Researcher: The target is a bacterial enoyl-CoA hydratase: MISVERDERVAVLRLAHGKVNALDLELLRAITSAMAELRAEDGVDAVVLTGSGRAFSAGVDLRRVLDGGPAYVRQYLPALTEAILAVFDWPRPVVAAINGHAIAGGCVFAAACDLRLMSQGTIGVTELLVGVPFPAAALEVFRHAAGIAGSELVLSGRTVDPATARAAGLLHAVVEPERLLPEAVSRARQLAAIPRAAYEITKRQLHRPAAELIATGRRLDDPAVEDHWCRPEIIAGIGAYLDRITARRPS

The starting nanobody is: QLQLVETGGGLVKPGGSLRLSCVVSGFSVEWNSMAWVRQAPGKELEWVSTISQLFDRTYYEDSVRGRFTISTDNAKNTLYLQMSSLKPEDTAVYYCAREQSFFPGLIGGLDPWGQGTQVTVSS

Modelled complex:
Amino acid sequence: MISVERDERVAVLRLAHGKVNALDLELLRAITSAMAELRAEDGVDAVVLTGSGRAFSAGVDLRRVLDGGPAYVRQYLPALTEAILAVFDWPRPVVAAINGHAIAGGCVFAAACDLRLMSQGTIGVTELLVGVPFPAAALEVFRHAAGIAGSELVLSGRTVDPATARAAGLLHAVVEPERLLPEAVSRARQLAAIPRAAYEITKRQLHRPAAELIATGRRLDDPAVEDHWCRPEIIAGIGAYLDRITARRPS
Amino acid sequence: QLQLVETGGGLVKPGGSLRLSCVVSGFSVEWNSMAWVRQAPGKELEWVSTISQLFDRTYYEDSVRGRFTISTDNAKNTLYLQMSSLKPEDTAVYYCAREQSFFPGLIGGLDPWGQGTQVTVSS
Repeated sequence: MISVERDERVAVLRLAHGKVNALDLELLRAITSAMAELRAEDGVDAVVLTGSGRAFSAGVDLRRVLDGGPAYVRQYLPALTEAILAVFDWPRPVVAAINGHAIAGGCVFAAACDLRLMSQGTIGVTELLVGVPFPAAALEVFRHAAGIAGSELVLSGRTVDPATARAAGLLHAVVEPERLLPEAVSRARQLAAIPRAAYEITKRQLHRPAAELIATGRRLDDPAVEDHWCRPEIIAGIGAYLDRITARRPS
Repeated sequence: QLQLVETGGGLVKPGGSLRLSCVVSGFSVEWNSMAWVRQAPGKELEWVSTISQLFDRTYYEDSVRGRFTISTDNAKNTLYLQMSSLKPEDTAVYYCAREQSFFPGLIGGLDPWGQGTQVTVSS
């Protein structure tokens, strides 16, 4: 599900969960636990977050939403928020090494990192195209990372290639695939050379506008967001969609 | 500059076969889901098929499943549609397009598009 490798004082957290690193309840909880464990290690100066194969992460596992229905969704969405914040609020440097597609929640996890490097694939937040709104943490973390480009990317649901994402300000660098992980580790090590207390205080200050919007939106908006994800027509729509694309119906 | 160029259309008798090709430049068919859509005379655009190398899956509209096969050649950056057992109802302009939504069958999530190639199935 997740592997942690050490390059001296940099921890490389690699998602290896199925073919596309789909965000299910188990992976979200594993991310939250891993970030907490790494935080407790004094010998870890920085984290690099990366995926495997052709994916950084493809976002929500729609099959799990269909099979588990509202009961699953009401566990899933709080777990998603907790995992996003485990990355976003991590006190030391976090660098995303985006090895492939970073879609929906996958894009949000990249956005939660301090620095984003990408080699191949596409990146974007496709939730509205599936008919579901964003939990506050996902929306505000993405807005924080994407700046002025964020509204259009959210409202259109479109995905873009690395060059377009870099031009929009979402990525800090586009690098060759074979250079991605070495460059991410190098950047993480450079950030880790900044004194920890100064880095942590300043990161918290930079994140404060998003953190305040998240606190407000979790209280005011998230109940309605959860209710919407749980609506029978939304769940049924996912089921009909998945049936159409994965198996021929008996006729 | 993103460009998709379809070829391989033509006139074919019912029951015949054609292979459409779409040569892509400016982006990678390996790293983007690719789709075929069609428009019959006087009809709305209809999604036909999608291939995702991310999911290692092919997807088909019900009316073409079992008759059409979508594929790619990454080395040539080319998308194909092998059409068999063609029917007069398959007569349309066929377009290739990039699927940006990650959800096959969503016409609004396709960009960019090719200029199309005509397929006519007629006695």

Where do they meet?

Modeller: Every structure and binding outcome here is computed, and none is measured. Numbering is sequential along each chain, rather than by antibody convention. In the binder's CDR1, E30 pairs with target R54, and W31 lies against target R54, H101, Q120 and G121. CDR2 covers the target loops around V20 and A55, while CDR3 reaches the helices bearing L129 and Y241.

Researcher: By your best estimate, does W31S+G105W strengthen, weaken or preserve binding?

Modeller: It weakens it, by this estimate. Serine removes the broad ring at binder position 31, while tryptophan adds bulk where CDR3's G105 only grazes target R244. The variant cannot be placed reliably, so its contacts are unknown. The starting design remains the parent, the best so far.

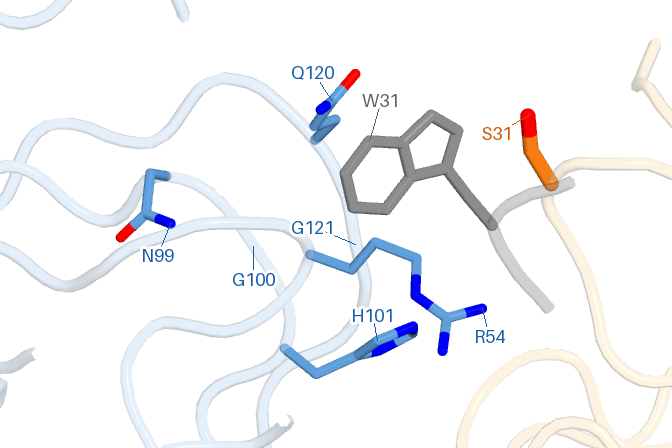
W31S beside target R54, H101 and Q120, with the old side chain gray, the new orange and target residues blue. These views use one predicted model apiece and draw its polar contacts as dashes; the description keeps to bonds found in a majority of the models.

Researcher: What's the effect of E30F+F102Y?

Modeller: Negative, as predicted. Phenylalanine cannot keep E30's salt bridge to target R54, and tyrosine adds a hydroxyl to a CDR3 ring resting on target I103. With no dependable pose, neither can be singled out.

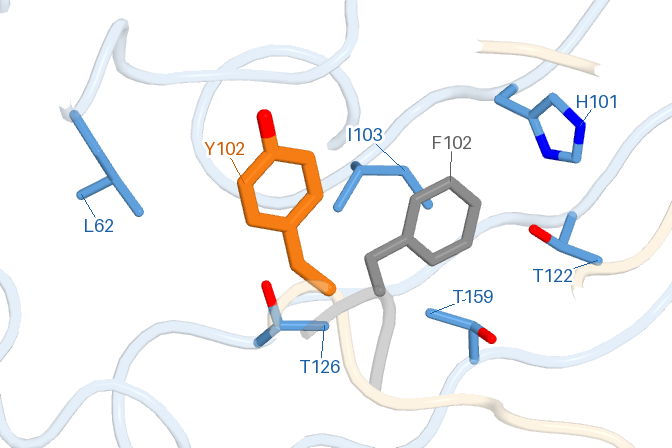
F102Y overlaid on the parent's pose, near target I103, T122 and T159.

Researcher: Does W31Q+S101H leave binding intact?

Modeller: No, it is predicted to impair binding. Glutamine lacks tryptophan's flat packing face, and histidine enlarges a CDR3 residue that just brushes target L129. Lost packing is plausible, but the variant's placement is uncertain.

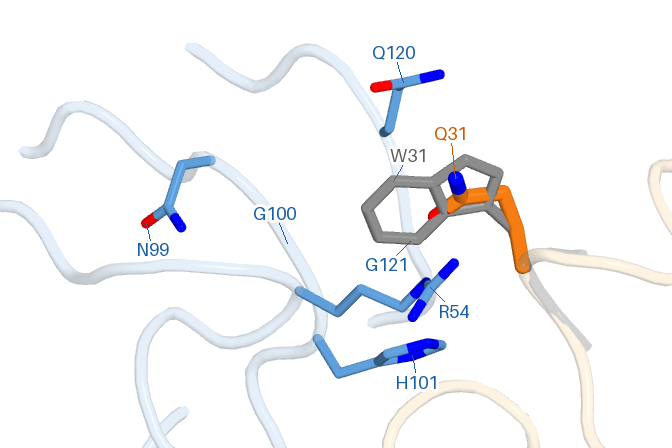
W31Q overlaid on the parent's pose, near target R54, H101 and Q120.

Researcher: Would you expect Q53E+Y59K to strengthen, weaken or preserve binding?

Modeller: Weaken it, by this estimate. In CDR2, Q53 skims target R54 and Y59 rests on target I245. Glutamate might suit the arginine, while lysine seems a poorer partner for isoleucine, but no trustworthy pose supports either idea.

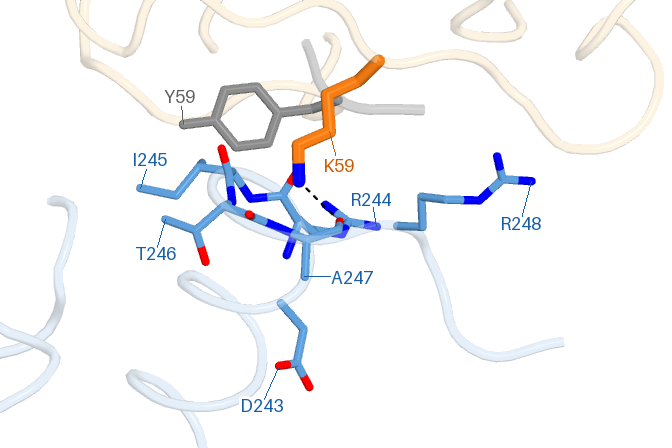
Y59K near target R244, I245 and R248.

Researcher: What's the effect of F102T+P104F?

Modeller: About neutral, in the prediction. Binder residue 102 gives up target I103 for glancing contacts, and residue 104 keeps its packing against target Y241 but loses its backbone hydrogen bond and target I245. The binder shifts, bringing its W47 and R57 against target R248 and P250, which may compensate. The parent stays.

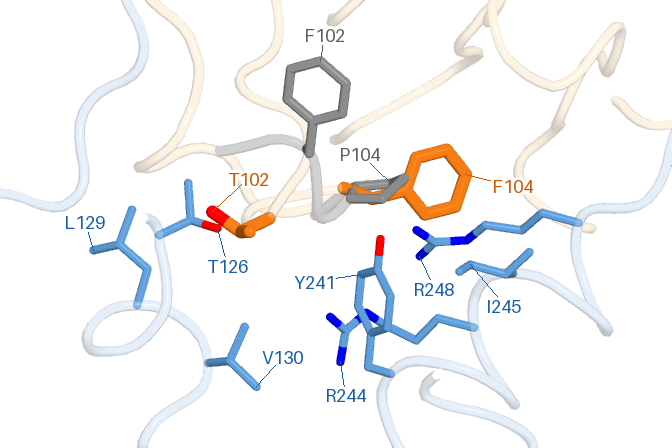
F102T+P104F near target T126, L129 and Y241.

Researcher: Does binding survive F102H+F103Y?

Modeller: Yes, and predicted binding improves greatly. Binder H102 still packs against target I103 and adds hydrogen bonds to target T122 and T159. Binder Y103 trades target L62 and V130 for L129, staying against Y241, although the backbone hydrogen bonds to that residue disappear. A polar ring plausibly suits the threonines, but this pair alone cannot assign credit. Both replacements enter the new parent.

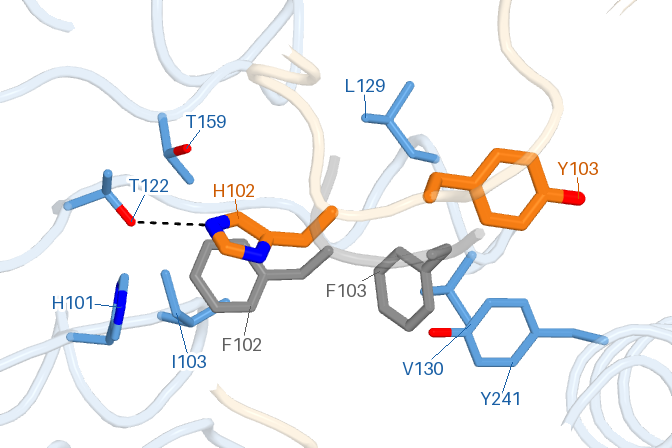
F102H+F103Y among target I103, T122, L129, T159 and Y241.

Researcher: Is T58E+Y59D likely to strengthen, weaken or preserve binding?

Modeller: Weaken it, by this estimate. Binder residue 58 stays peripheral, while D59 exchanges packing on target I245 for a salt bridge with target R248. That charge pair apparently does not repay the lost nonpolar contact.

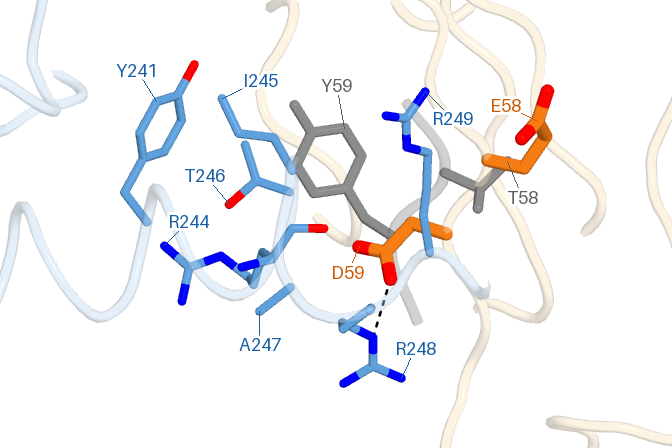
T58E+Y59D near target I245, R248 and R249.

Researcher: How does L106I+G109L affect binding?

Modeller: Positively, as modelled. In CDR3, I106 retains the contact with target L129, and L109 joins it there, where glycine has no stable contact. Binder Y103 also gains target V130. Fuller cover of this hydrophobic patch may explain the gain, and both replacements are carried forward.

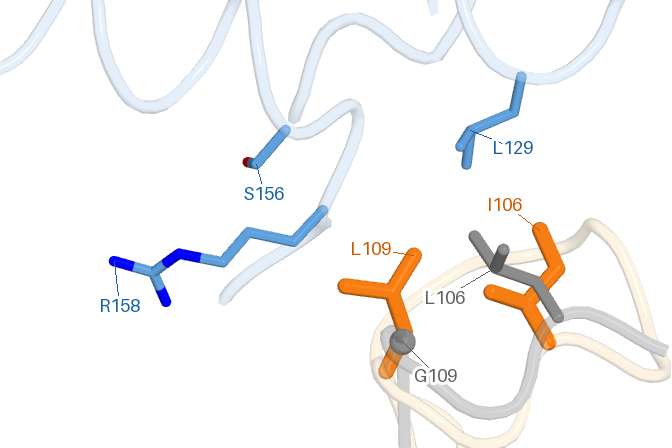
L106I+G109L near target L129, S156 and R158.

Researcher: Does F55T+Y103S leave binding intact?

Modeller: No, predicted binding suffers badly. Binder F55 covers target V20 and A58, and binder Y103 covers target L129, V130 and Y241. Threonine makes no lasting contact and serine only grazes Y241, so both seem too small for these surfaces.

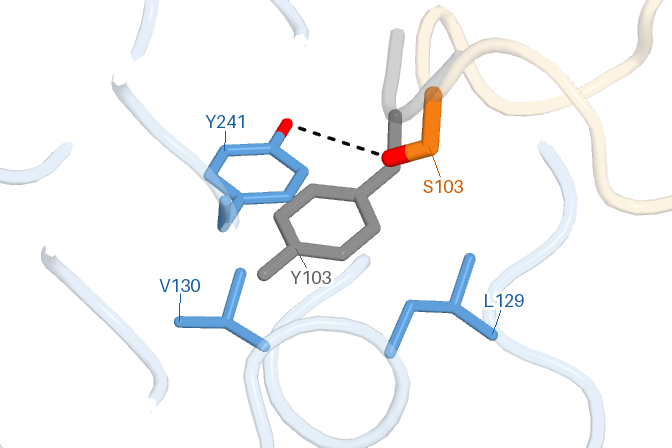
Y103S beside target L129, V130 and Y241.

Researcher: What's your estimate for L54F+F55I: stronger, weaker or unchanged?

Modeller: Weaker, by this estimate. Binder F54 gains target A55 and A58 but leaves R54, while binder I55 loses target A58 and hardly reaches V20. Moving the ring one position along CDR2 appears a poor trade.

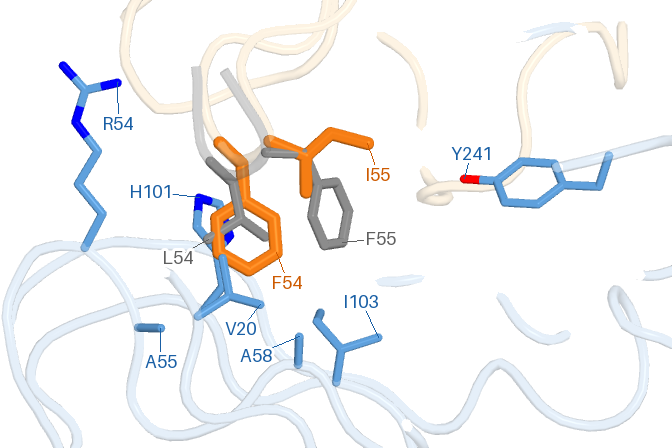
L54F+F55I near target V20, R54, A55 and A58.

Researcher: What's the effect of W31T+N32L?

Modeller: Strongly negative, in the prediction. Threonine is far smaller than the tryptophan spanning the target loops, and leucine replaces a CDR1 asparagine at the edge of target T122. No reliable pose emerges, so blaming the lost ring is an inference.

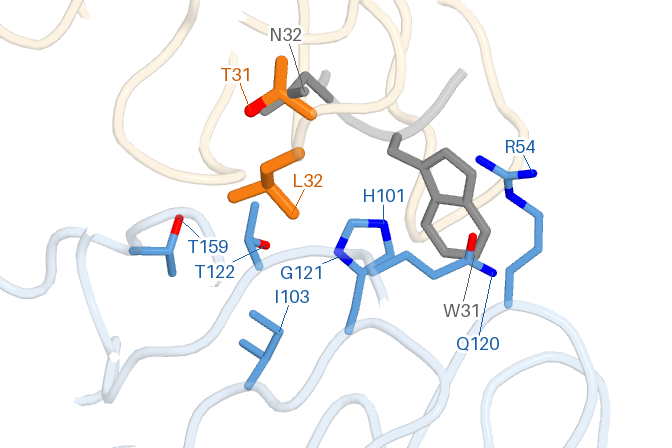
W31T+N32L near target R54, H101, Q120 and T122.

Researcher: Does binding hold up with W31N+Y103N?

Modeller: No, it is predicted to fall sharply. Binder N31 only brushes target H101 and T122, and binder N103 keeps just target L129. The salt bridge from binder E30 to target R54 also goes. Small amides probably cannot fill the space these rings occupy.

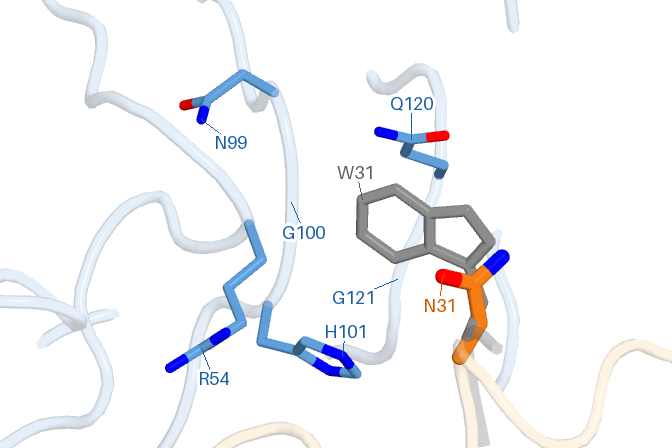
W31N beside target R54, G100, H101 and Q120.

Researcher: Should Y59L+Y103A strengthen, weaken or preserve binding?

Modeller: Weaken it, by this estimate. Binder L59 keeps target I245 and adds Y241 and R244, but binder A103 loses target V130 and Y241. The missing ring at 103 is the likelier cause, though it is not isolated.

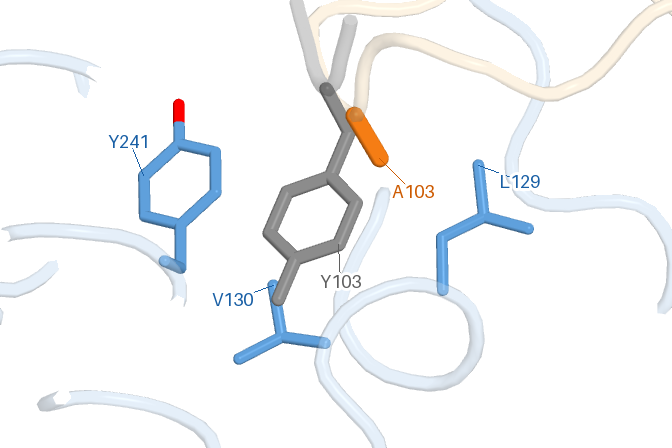
Y103A beside target L129, V130 and Y241.

Researcher: What does E99Q+Y103F do to binding?

Modeller: Neutral, as computed. Binder residue 99 has no steady partner on the target either way. Binder F103 keeps target L129 and Y241 while losing V130, and binder Y59 gains a hydrogen bond to Y241. This suggests the ring at 103 matters more than its hydroxyl. The parent is kept.

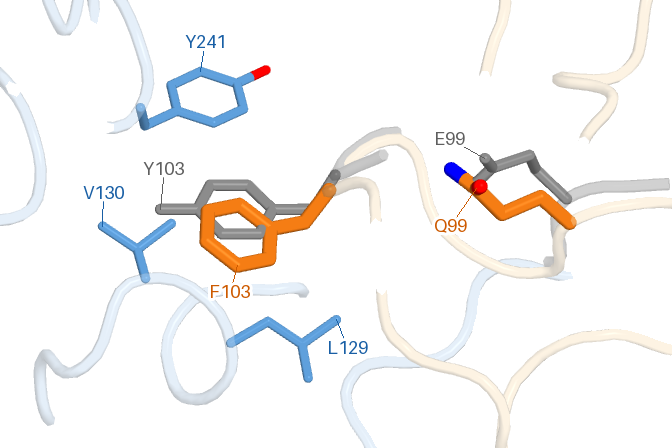
E99Q+Y103F with target L129, V130 and Y241.

Researcher: Does L54W+P104F leave binding intact?

Modeller: No, modelled binding is severely impaired. Binder W54 reaches further, to target A55, A58 and I103, but binder F104 swaps proline's packing on target Y241 and I245 for a backbone hydrogen bond to Y241. The pose moves, and binder H102 loses its hydrogen bond to target T122. The added bulk may displace the loops.

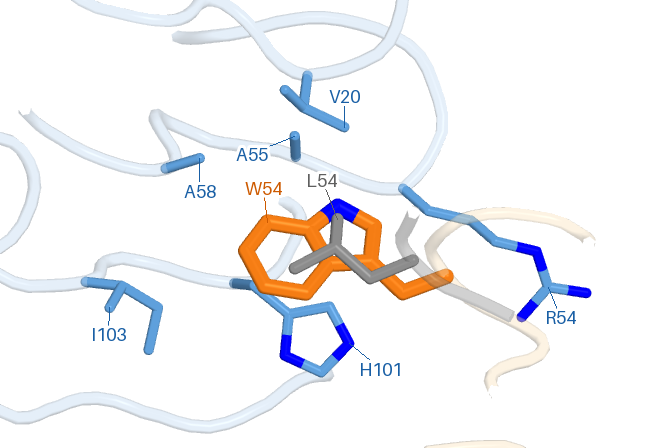
L54W near target V20, A55, A58 and I103.

Researcher: Would T58I+H102F strengthen, weaken or preserve binding?

Modeller: Weaken it greatly, by this estimate. Binder residue 58 still makes only glancing contacts. Binder F102 packs against target I103 and T126 but cannot hydrogen-bond to T122, and a new salt bridge from binder R98 to target D161 does not rescue the variant. This supports a role for histidine, although position 58 changes too.

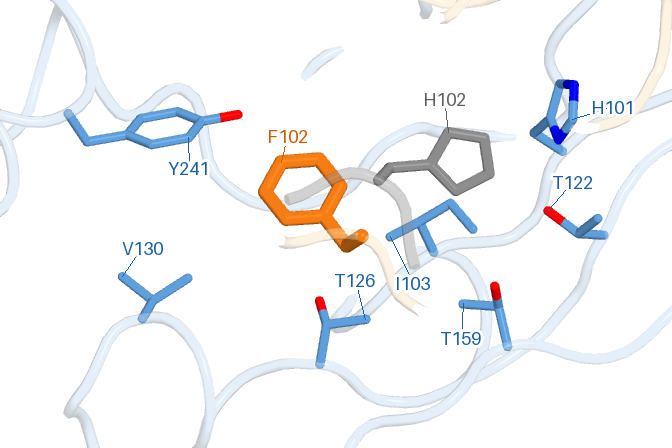
H102F among target I103, T122, T126 and T159.

Researcher: What's the effect of E30R+Y59A?

Modeller: Strongly negative, as predicted. Arginine puts a like charge where E30 pairs with target R54, and alanine removes the ring lying on target I245. Either could hurt, but the pose is too uncertain to tell.

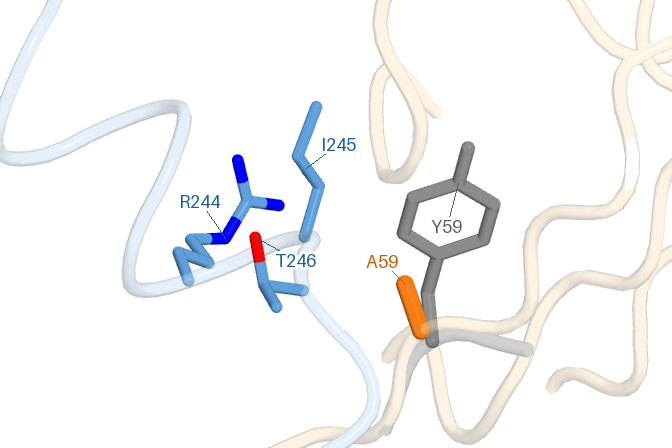
Y59A overlaid on the parent's pose, near target R244, I245 and T246.

Researcher: Which design comes out best overall?

Modeller: The one carrying F102H+F103Y+L106I+G109L, predicted to bind far better than the start, with moderate confidence in its interface: QLQLVETGGGLVKPGGSLRLSCVVSGFSVEWNSMAWVRQAPGKELEWVSTISQLFDRTYYEDSVRGRFTISTDNAKNTLYLQMSSLKPEDTAVYYCAREQSHYPGIIGLLDPWGQGTQVTVSS

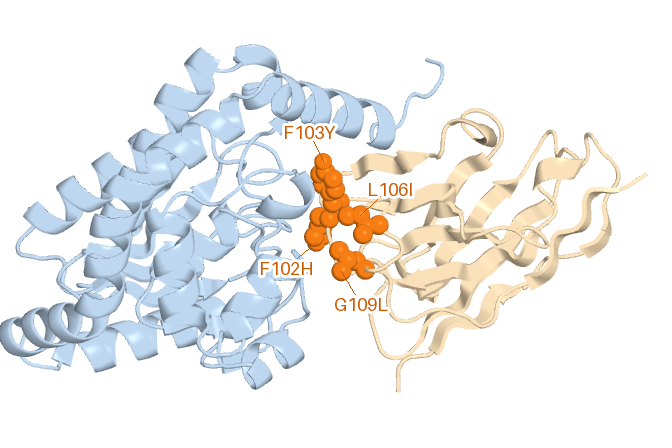
The final complex, with the target pale blue, the binder pale orange and side chains that differ from the start as orange spheres.

Researcher: What does this target want from a binder?

Modeller: The replacements come in pairs, so single-position preferences are inferred. In CDR3, the predictions favor histidine at 102, packing against target I103 while hydrogen-bonding to T122. They favor tyrosine or phenylalanine at 103 against target L129 and Y241, with aliphatic side chains at binder 106 and 109 also covering L129.

Elsewhere in the binder, they favor keeping an acid at 30 for target R54, tryptophan at 31 across the target loops, leucine at 54 and phenylalanine at 55 over target V20, and tyrosine at 59 on target I245. They disfavor shrinking the rings at binder 31, 55 and 103, putting a charge at 59, and enlarging 54 and 104 together.